Target, a DUF4145 domain-containing protein from Micromonospora: MGLMAGNKESPRMSLICAGCEKPSSCVIAGELMYQENPSSDGWSPPTRIALVQCEHCRGPLLVGREHLGPGVEWDDPFVMWPPQHRLLSTAIPAGLRSIHEEARTCFKAKAYRASVVMVRRTIEGVCAENGVEESVLRRSLEALNKAGVIDGRLLEWAQELRVLGNAGAHYTEESITRQDAEDALALAEALLDYVFVLTAKFQEFQQRRAGGKG

Starting design, a 91-residue minibinder: REFVFFFRRRRIRVSVREERTPAGHRVIDFTISFPDGDEEIMLLLLLDRDNNIVLVASGTSAQEFTVSPAGAPAPRVVVLRLRRRRRRRRR

The two are predicted to dock like this:
């Protein structure tokens, strides 16, 4: 006999998992309610803090939500931990991080066409940040490769993302699936990491090795 | 590790410590601090190797600690009312 007579299932909370980024009906493993005593005549919103487990990846999450006021529903859940696994490094220029964050926001809102369009915009930004400004993005990506910023495999990825973003931007019956958008985001993040994070670390390593001869 | 969040204009601090037991279980300790609070909320989560929840425990730094054994369906909603304390000012 569980604590909830007549309840056959553990309570659940709907949210987007921070680990796998899928909508999930997470099982609530533990929950508490926190409310400060008001200092005077004010009302302080209670906060619910829950430990939940994602139904898909089984990852644990710490989640909070606030009451919006008497007679009102609770606010949307806010994931307090873990951090988003695909948080972009600060070595990536702030403008690019912002554009890609918008692509992630579109994905979370199930706006998959918009998400892949924003991924294309991220790719355009990569070219611009490396001083490449051709008349069309396809040529900019080729120039980026010729300059040695990306290799042939990364060039292939970037061109596929460009094509997908173009498909999302046109008025057409072609659909952009959740999987298409998810793959596009992952590949764009890998490209950003390679161009701005990994390359910088490699250059630092080389400089240390070269400086050691003195 | 400490994470800082703005939860409807409140700055909430979450400190997380994760380790494994010799048996391979994951032990995750959360310490949650609210603005200007003298007390902290503590949560403990124990997972086995397959990410099955073995134990959930909760309490405050002021000693209230409730343990939910494995297989119990019922996380309790615990209303914590923290009395604000005037801080001593130090230089």
């Amino acid at each position: 006999m569980g604590l909830m007579a007549g309840n056959k299932e553990s309570p659940r909370m709907s949210l987007i998992c921070a680990g796998c980024e899928k909508p999930s009906s997470c099982v609530i493993a533990g929950e508490l309610m926190y409310q400060e005593n008001p200092s005077s005549d004010g009302w302080s919103p209670p906060t619910r803090i829950a430990l939940v487990q994602c139904e898909h990846c089984r990852g644990p999450l710490l989640v909070g939500r606030e009451h919006l006021g008497p007679g009102v529903e609770w606010d949307d859940p806010f994931v307090m931990w873990p951090p988003q696994h695909r948080l972009l490094s600060t070595a990536i220029p702030a403008g690019l991080r912002s554009i890609h964050e918008e692509a992630r926001t579109c994905f979370k809102a199930k706006a998959y066409r918009a998400s892949v369009v924003m991924v294309r915009r991220t790719i355009e930004g990569v070219c611009a940040e490396n001083g490449v400004e051709e008349s069309v993005l396809r040529r900019s990506l080729e120039a980026l490769n010729k300059a040695g910023v990306i290799d042939g495999r990364l060039l292939e990825w970037a061109q596929e993302l460009r094509v997908l973003g173009n498909a999302g931007a046109h008025y057409t019956e072609e659909s952009i699936t959740r999987q298409d958008a998810e793959d596009a985001l992952a590949l764009a993040e890998a490209l950003l990491d390679y161009v701005f994070v990994l390359t910088a670390k490699f250059q630092e390593f080389q400089q240390r090795r070269a400086g050691g001869k003195g | 590790r400490e994470f800082v969040f703005f939860f409807r204009r409140r700055r909430i601090r979450v400190s997380v410590r994760e380790e494994r037991t010799p048996a391979g279980h994951r032990v995750i300790d959360f310490t949650i601090s609210f603005p200007d609070g003298d007390e902290e909320i503590m949560l403990l989560l124990l997972l086995d190797r397959d990410n099955n929840i073995v134990l959930v425990a909760s309490g405050t730094s002021a000693q209230e600690f409730t343990v939910s054994p494995a297989g119990a369906p019922a996380p309790r909603v615990v209303v914590l009312r923290l009395r604000r304390r005037r801080r001593r000012r130090r230089r």

The site lay mostly on the target's strands, spanning L32, Y34, I49, L51, P60, L62, F78, M80 and W81, along with polar residues such as E36, Q53, R58 and E66. Each effect reported here rests on how a predicted complex scored, so structures and outcomes alike were computed, not measured. Every variant was a set of swaps in the binder, made on and compared with the best design so far, called the template.

## Variant 1

I12L + F30K scored far below the starting design, and no reliable pose emerged. Binder I12 had only grazed target M80, whereas F30, on strand 3, had rested against target L51, L62 and W81. Putting a charged lysine on that nonpolar surface was the likelier cause, though the swaps were not separated.

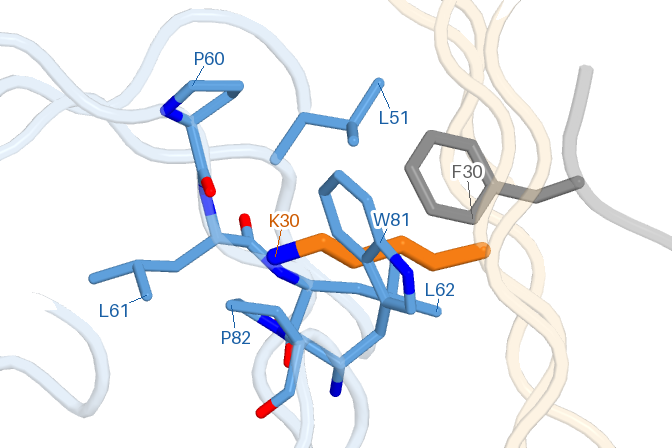
F30K laid onto the earlier pose near target L51, L62 and W81, with the old side chain gray, the new one orange and target residues blue. Here and below, any dashes link polar atoms that lie close in one sampled model; the discussion ignores those that don't recur across predictions.

## Variant 2

F5V + N51R scored level with the template, which stayed. On strand 1, the smaller valine kept target M80 but let go of F78. The loop arginine retained the backbone hydrogen bonds to target Q53 and R58, added one to the C57 backbone and lay against R58. The pose shifted and the binder's tail lost its backbone pairing with target M33, perhaps offsetting those gains.

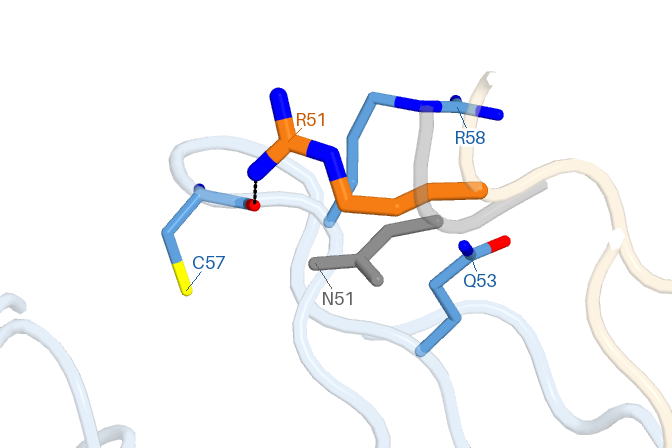
N51R with target Q53, C57 and R58.

## Variant 3

With V14L + S58F the modelled interface improved, and this became the template. Leucine on strand 2 met the same target residues as valine, L62 and M80. On strand 5, serine had hardly reached target L32, but phenylalanine covered G30, E31 and L32. A ring can lie close over a glycine, so that added coverage plausibly helped, although neither swap was tried alone.

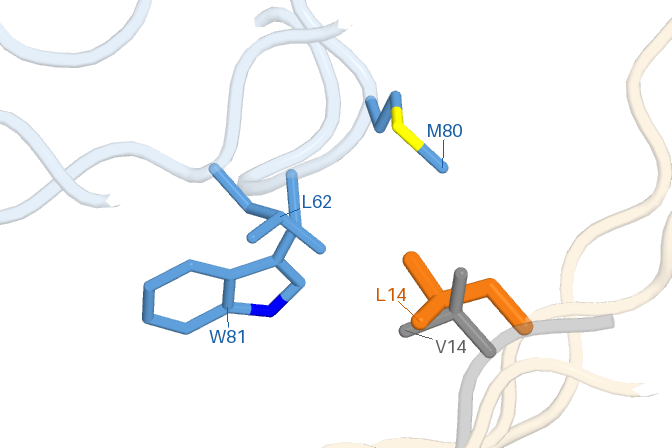
V14L with target L62, M80 and W81.

## Variant 4

F5V + F6L left computed binding essentially unchanged and was not kept. The pose moved, and this time binder V5 held target F78 instead of M80. Neighbouring F6 had no stable contact, and leucine there only brushed F78. Neither ring seemed essential.

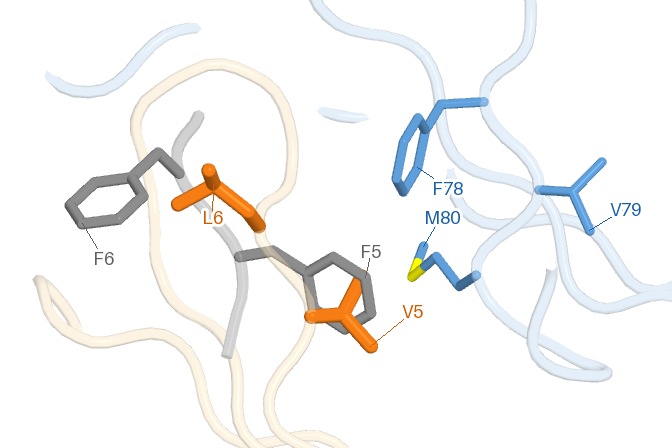
F5V + F6L with target F78, V79 and M80.

## Variant 5

Computed binding went down with F7P + L14R + E18H. Binder F7 had spanned target T47, G64, E66, F78 and M80, while proline just skimmed E66 and D75. R14 traded packing on target L62 and M80 for a hydrogen bond to the M80 backbone, and H18 largely withdrew from W81. The pose shifted too. A proline in a strand and a charge on a nonpolar patch were both plausible liabilities.

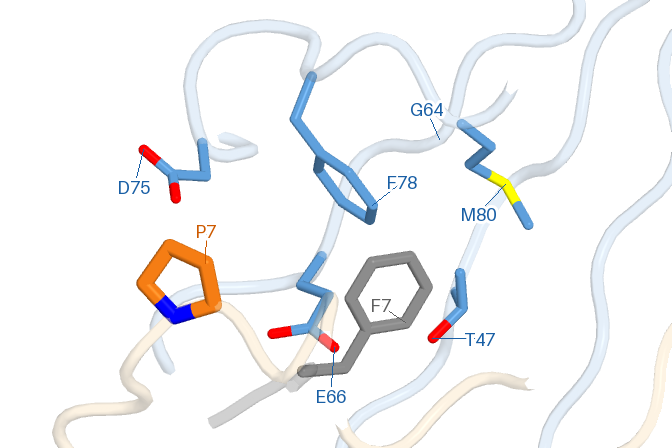
F7P with target T47, G64, E66, F78 and M80.

## Variant 6

L14I + V16P + L82P scored below the template. Binder I14 still met target L62 and M80, and P16 still met W81. In the tail, L82 had leaned on target Y34 and formed backbone hydrogen bonds with Q35 and N37, all of which P82 lost. Proline has no backbone NH to donate, so it may have disrupted that pairing, the binder's strand 2, or both.

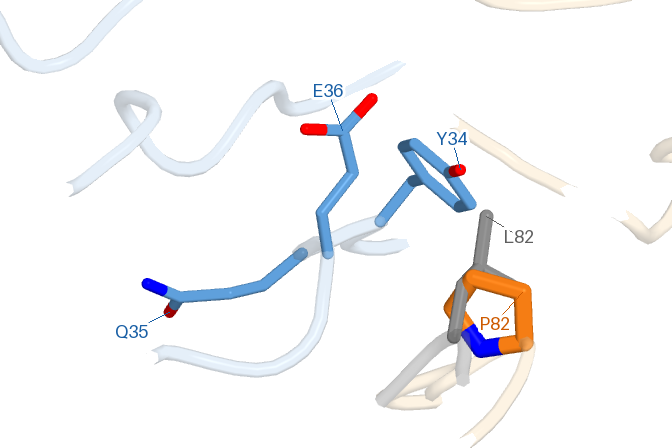
L82P with target Y34, Q35 and E36.

## Variant 7

F7L + N51Q made no appreciable difference to the modelled interface, and the template stood. Leucine covered less than the ring but retained target E66 and F78, suggesting that a smaller nonpolar side chain could serve at position 7. Glutamine reached the target's C57 backbone and lay along R58, as arginine had, so those contacts needed no positive charge.

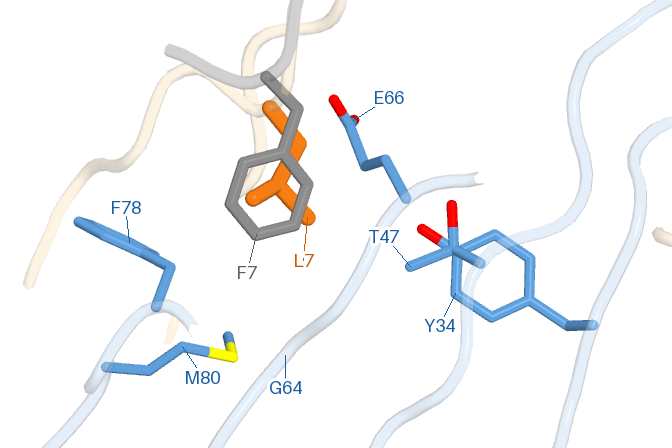
F7L with target T47, G64, E66, F78 and M80.

## Variant 8

The modelled interface deteriorated sharply with R8L + F30M + V56E + P75L. Loop residue L8 stayed against target E66 but lost the backbone hydrogen bond to it and the contact with L68. M30 kept target L62 and W81 without L51, while E56 pressed an acid against nonpolar A29 and L51. In the tail, L75 gave up proline's seat on target P11, I28, A29 and G30. Thinner packing and a poorly placed charge could each have contributed.

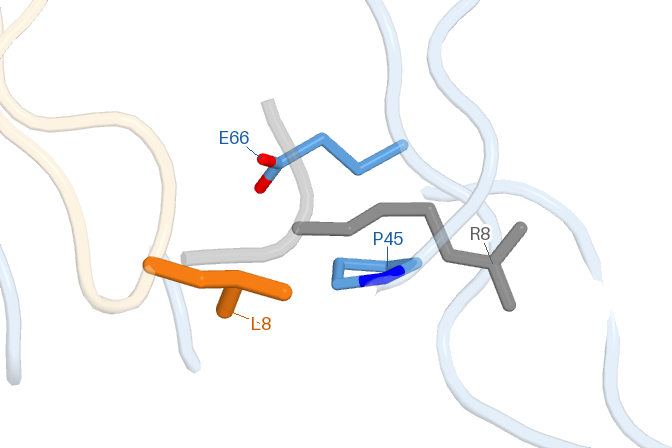
R8L with target P45 and E66, the old binder laid onto the new pose.

## Variant 9

Computed binding went up with R8G + L43F + N51R, and all three were carried forward. G8 preserved the backbone hydrogen bond to target E66, so the arginine side chain appeared dispensable. On strand 4, leucine had touched target L32 and L51; phenylalanine reached across I49, L51 and L62. R51 again added the target's C57 backbone and packing on R58. Since N51R had appeared in a neutral variant, fuller nonpolar coverage by F43 was an attractive explanation, but it was not isolated.

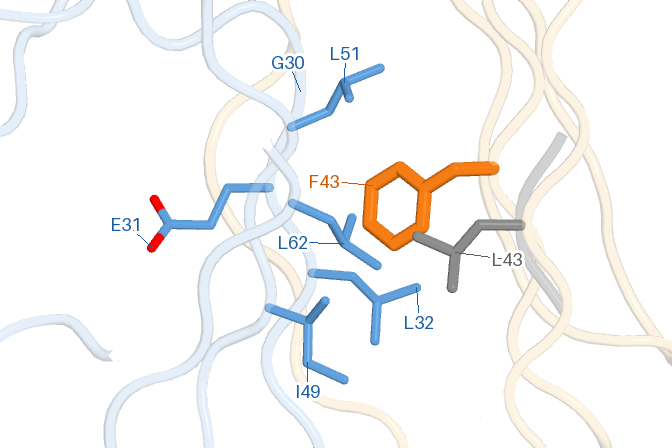
L43F with target L32, I49, L51 and L62.

## Variant 10

F58Y + A70V scored about the same as the template and was set aside. Tyrosine stayed over target G30 and L32 but lost E31, and its hydroxyl brought no evident benefit. Binder loop position 70 had no lasting contact with either side chain.

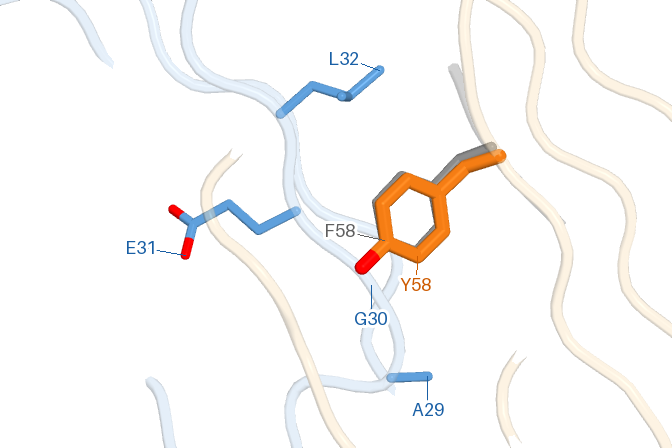
F58Y with target G30, E31 and L32.

## Variant 11

F5V + T21D + L46I + L82E scored above the template and replaced it. V5 now held both target F78 and M80, as phenylalanine had. Binder positions 21 and 46 stayed off the target, and E82 lost only what was by then a faint touch on target E36. Elsewhere, binder R10 gained a hydrogen bond to target T47 and a salt bridge with E66. F5V had twice been part of neutral variants, and the swapped residues' own contacts did not explain the gain.

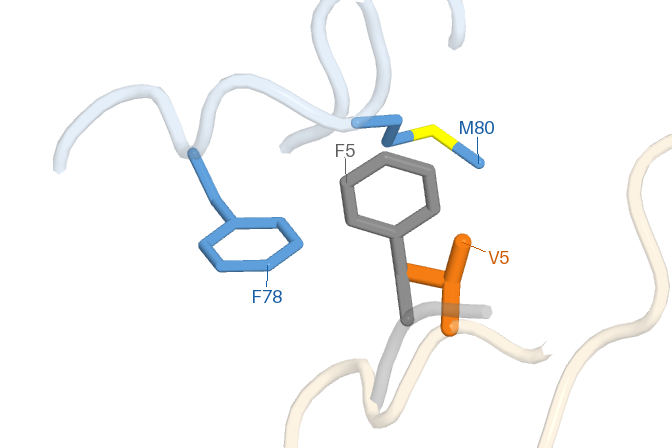
F5V with target F78 and M80, the old binder laid onto the new pose.

## Variant 12

I28L + G59Q was expected to hurt binding badly. Leucine on strand 3 actually sat more firmly on target P60 and W81 than isoleucine had, while Q59 on strand 5 lost glycine's marginal contact with L32. The pose shifted, pulling binder F34 off target E36 and T47 and breaking binder D36's backbone hydrogen bond to E36. That rearrangement may have outweighed the local gain.

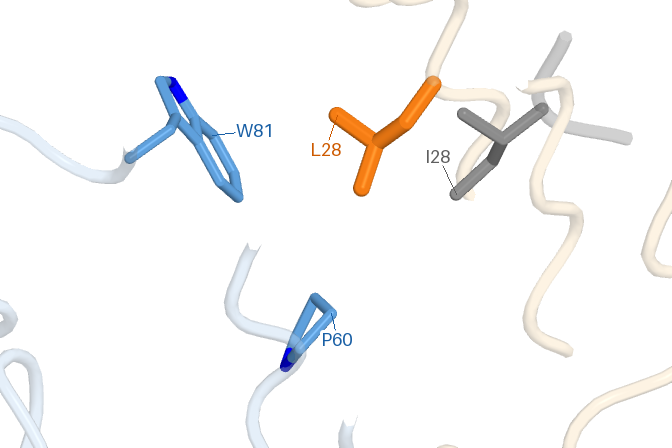
I28L with target P60 and W81.

## Variant 13

Computed binding fell steeply with F3D + I32T. Binder F3, on strand 1, had lain against target W81 and P83, and aspartate made no stable contact. On strand 3, I32 had covered target I49 and L62, whereas threonine only grazed L62 and M80. Both swaps put polar groups where nonpolar side chains had fitted, and either could account for the drop.

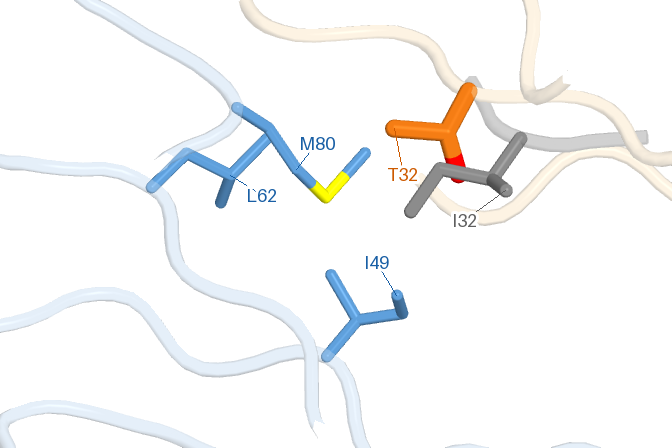
I32T with target I49, L62 and M80.

## Variant 14

F7Y + E18D scored below the template. Tyrosine formed hydrogen bonds to the backbone of target G64, R65 and E66 and kept F78, but left T47. Binder position 18 remained only loosely near target W81. Meanwhile, binder R10, F34 and D36 all lost interactions with target E36. The new hydrogen bonds may not have repaid those losses or the cost of taking a hydroxyl out of water.

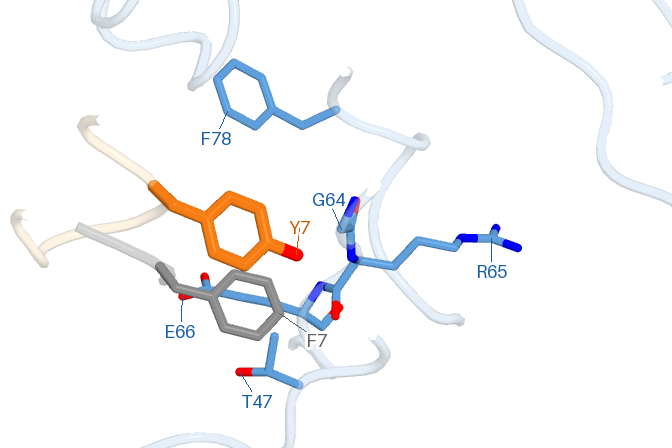
F7Y with target T47, G64, R65, E66 and F78.

## Variant 15

R1E + N52I scored far below the template and yielded no trustworthy pose. Binder R1 had made no persistent contact, but loop residue N52 had hydrogen-bonded to target R58, which an isoleucine side chain cannot do. Losing that bond or the loop's shape was a reasonable suspicion, though the charge reversal at position 1 could not be excluded.

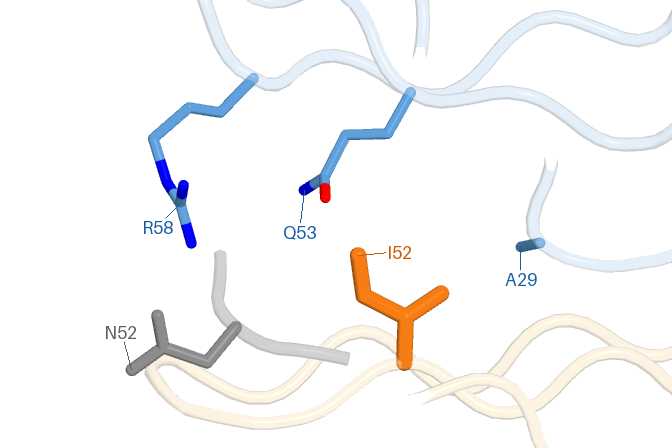
N52I laid onto the earlier pose near target A29, Q53 and R58.

## Variant 16

With L14F + R26K the modelled interface deteriorated. Phenylalanine added target M80 to leucine's contacts with L62 and W81, while K26 on strand 3 lost arginine's light touch on P60 and W81. Binder D36 came away from target E36, and binder F58 from E31. The larger ring may have disturbed the fit, but the local contacts gave no clear reason.

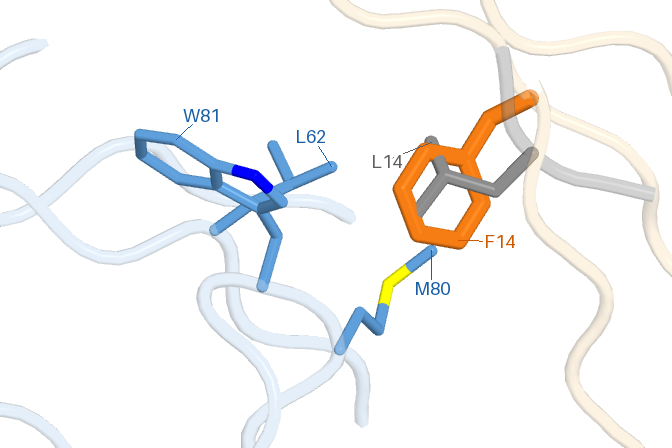
L14F with target L62, M80 and W81.

## Variant 17

D36K + R51F + A70T neither raised nor lowered computed binding noticeably, so the template remained. Lysine removed the like-charge pairing with target E36 and kept the backbone hydrogen bond, but lost P38. F51 retained the backbone bonds to target Q53 and R58 and the packing on R58, dropping only C57. T70 skimmed target M4. Loop positions 36 and 51 seemed to work largely through their backbones.

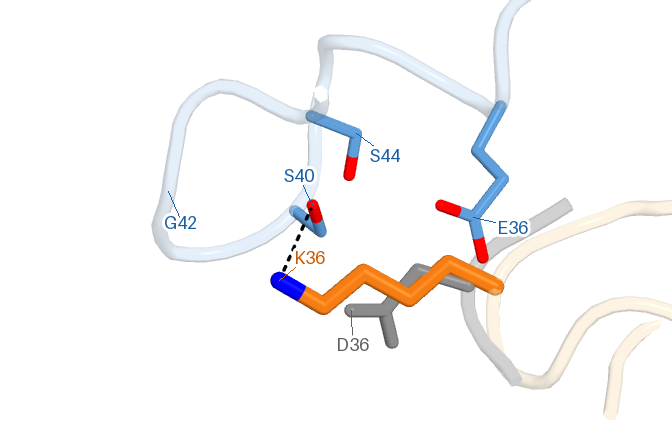
D36K with target E36, S40 and S44, the old binder laid onto the new pose.

## Variant 18

V16I + I28A + D36S was expected to hurt binding. Binder I16 stayed on target W81, but A28 lost isoleucine's slight contact with P60 and W81. S36 kept the backbone hydrogen bond to target E36 while no longer packing on E36 or P38. The two smaller side chains may have left gaps, and relieving the charge repulsion again came with no net gain.

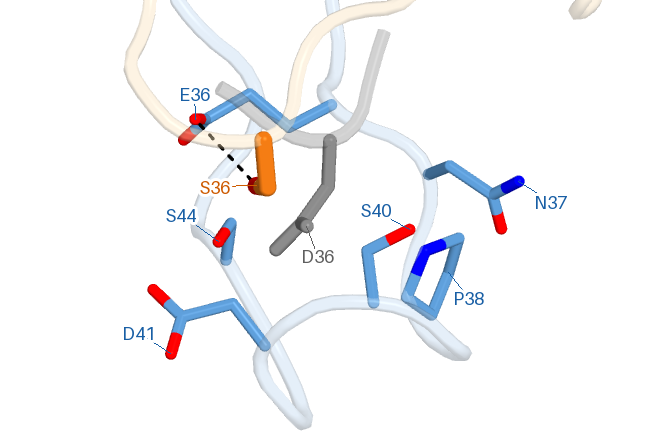
D36S with target E36, N37 and P38.

## The best design

Variant 11 was the best overall. It carried F5V + R8G + V14L + T21D + L43F + L46I + N51R + S58F + L82E, scored far above the starting design and had a confidently predicted interface.

Final sequence: REFVVFFGRRRIRLSVREERDPAGHRVIDFTISFPDGDEEIMFLLILDRDRNIVLVAFGTSAQEFTVSPAGAPAPRVVVLRERRRRRRRRR

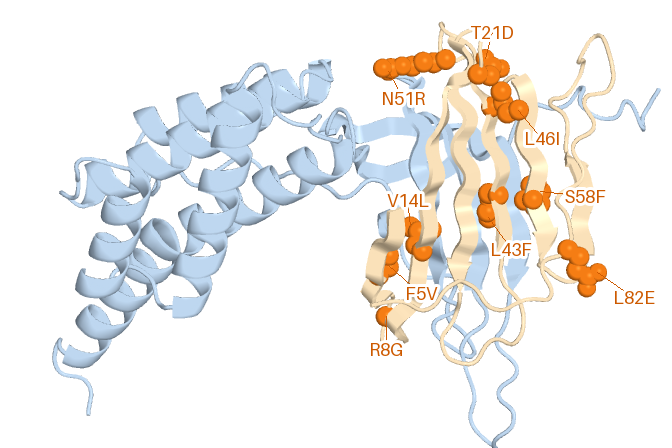
The final complex, with the target pale blue, the binder pale orange and side chains that differ from the start as orange spheres.

## What the target wants

The predictions favored broad nonpolar coverage of the target's strands, though swaps always came in groups, so preferences at single positions remained inferences. Binder F30, I32 and F43 covered target I49, L51 and L62, with F34, I41, L45 and L47 extending the patch toward Y34 and P60. Binder F3, L14 and V16 met target W81, and an aromatic ring at 58 lay over target G30 and L32. Valine sufficed at binder position 5, phenylalanine or leucine suited 7, and leucine fared best at 14.

At the rim, the favored design paired binder R10 with target E36, T47 and E66, and binder N52 with target R58. Positions 36 and 51 supplied backbone hydrogen bonds and tolerated quite different side chains.

The predictions argued against charged or polar residues at binder positions 3, 14, 30 and 32, an acid at 56, proline within the strands, and giving up N52. Extra local contact was no guarantee either: variants containing Y7, F14 or L28 gained it, lost contacts with target E36, and scored lower.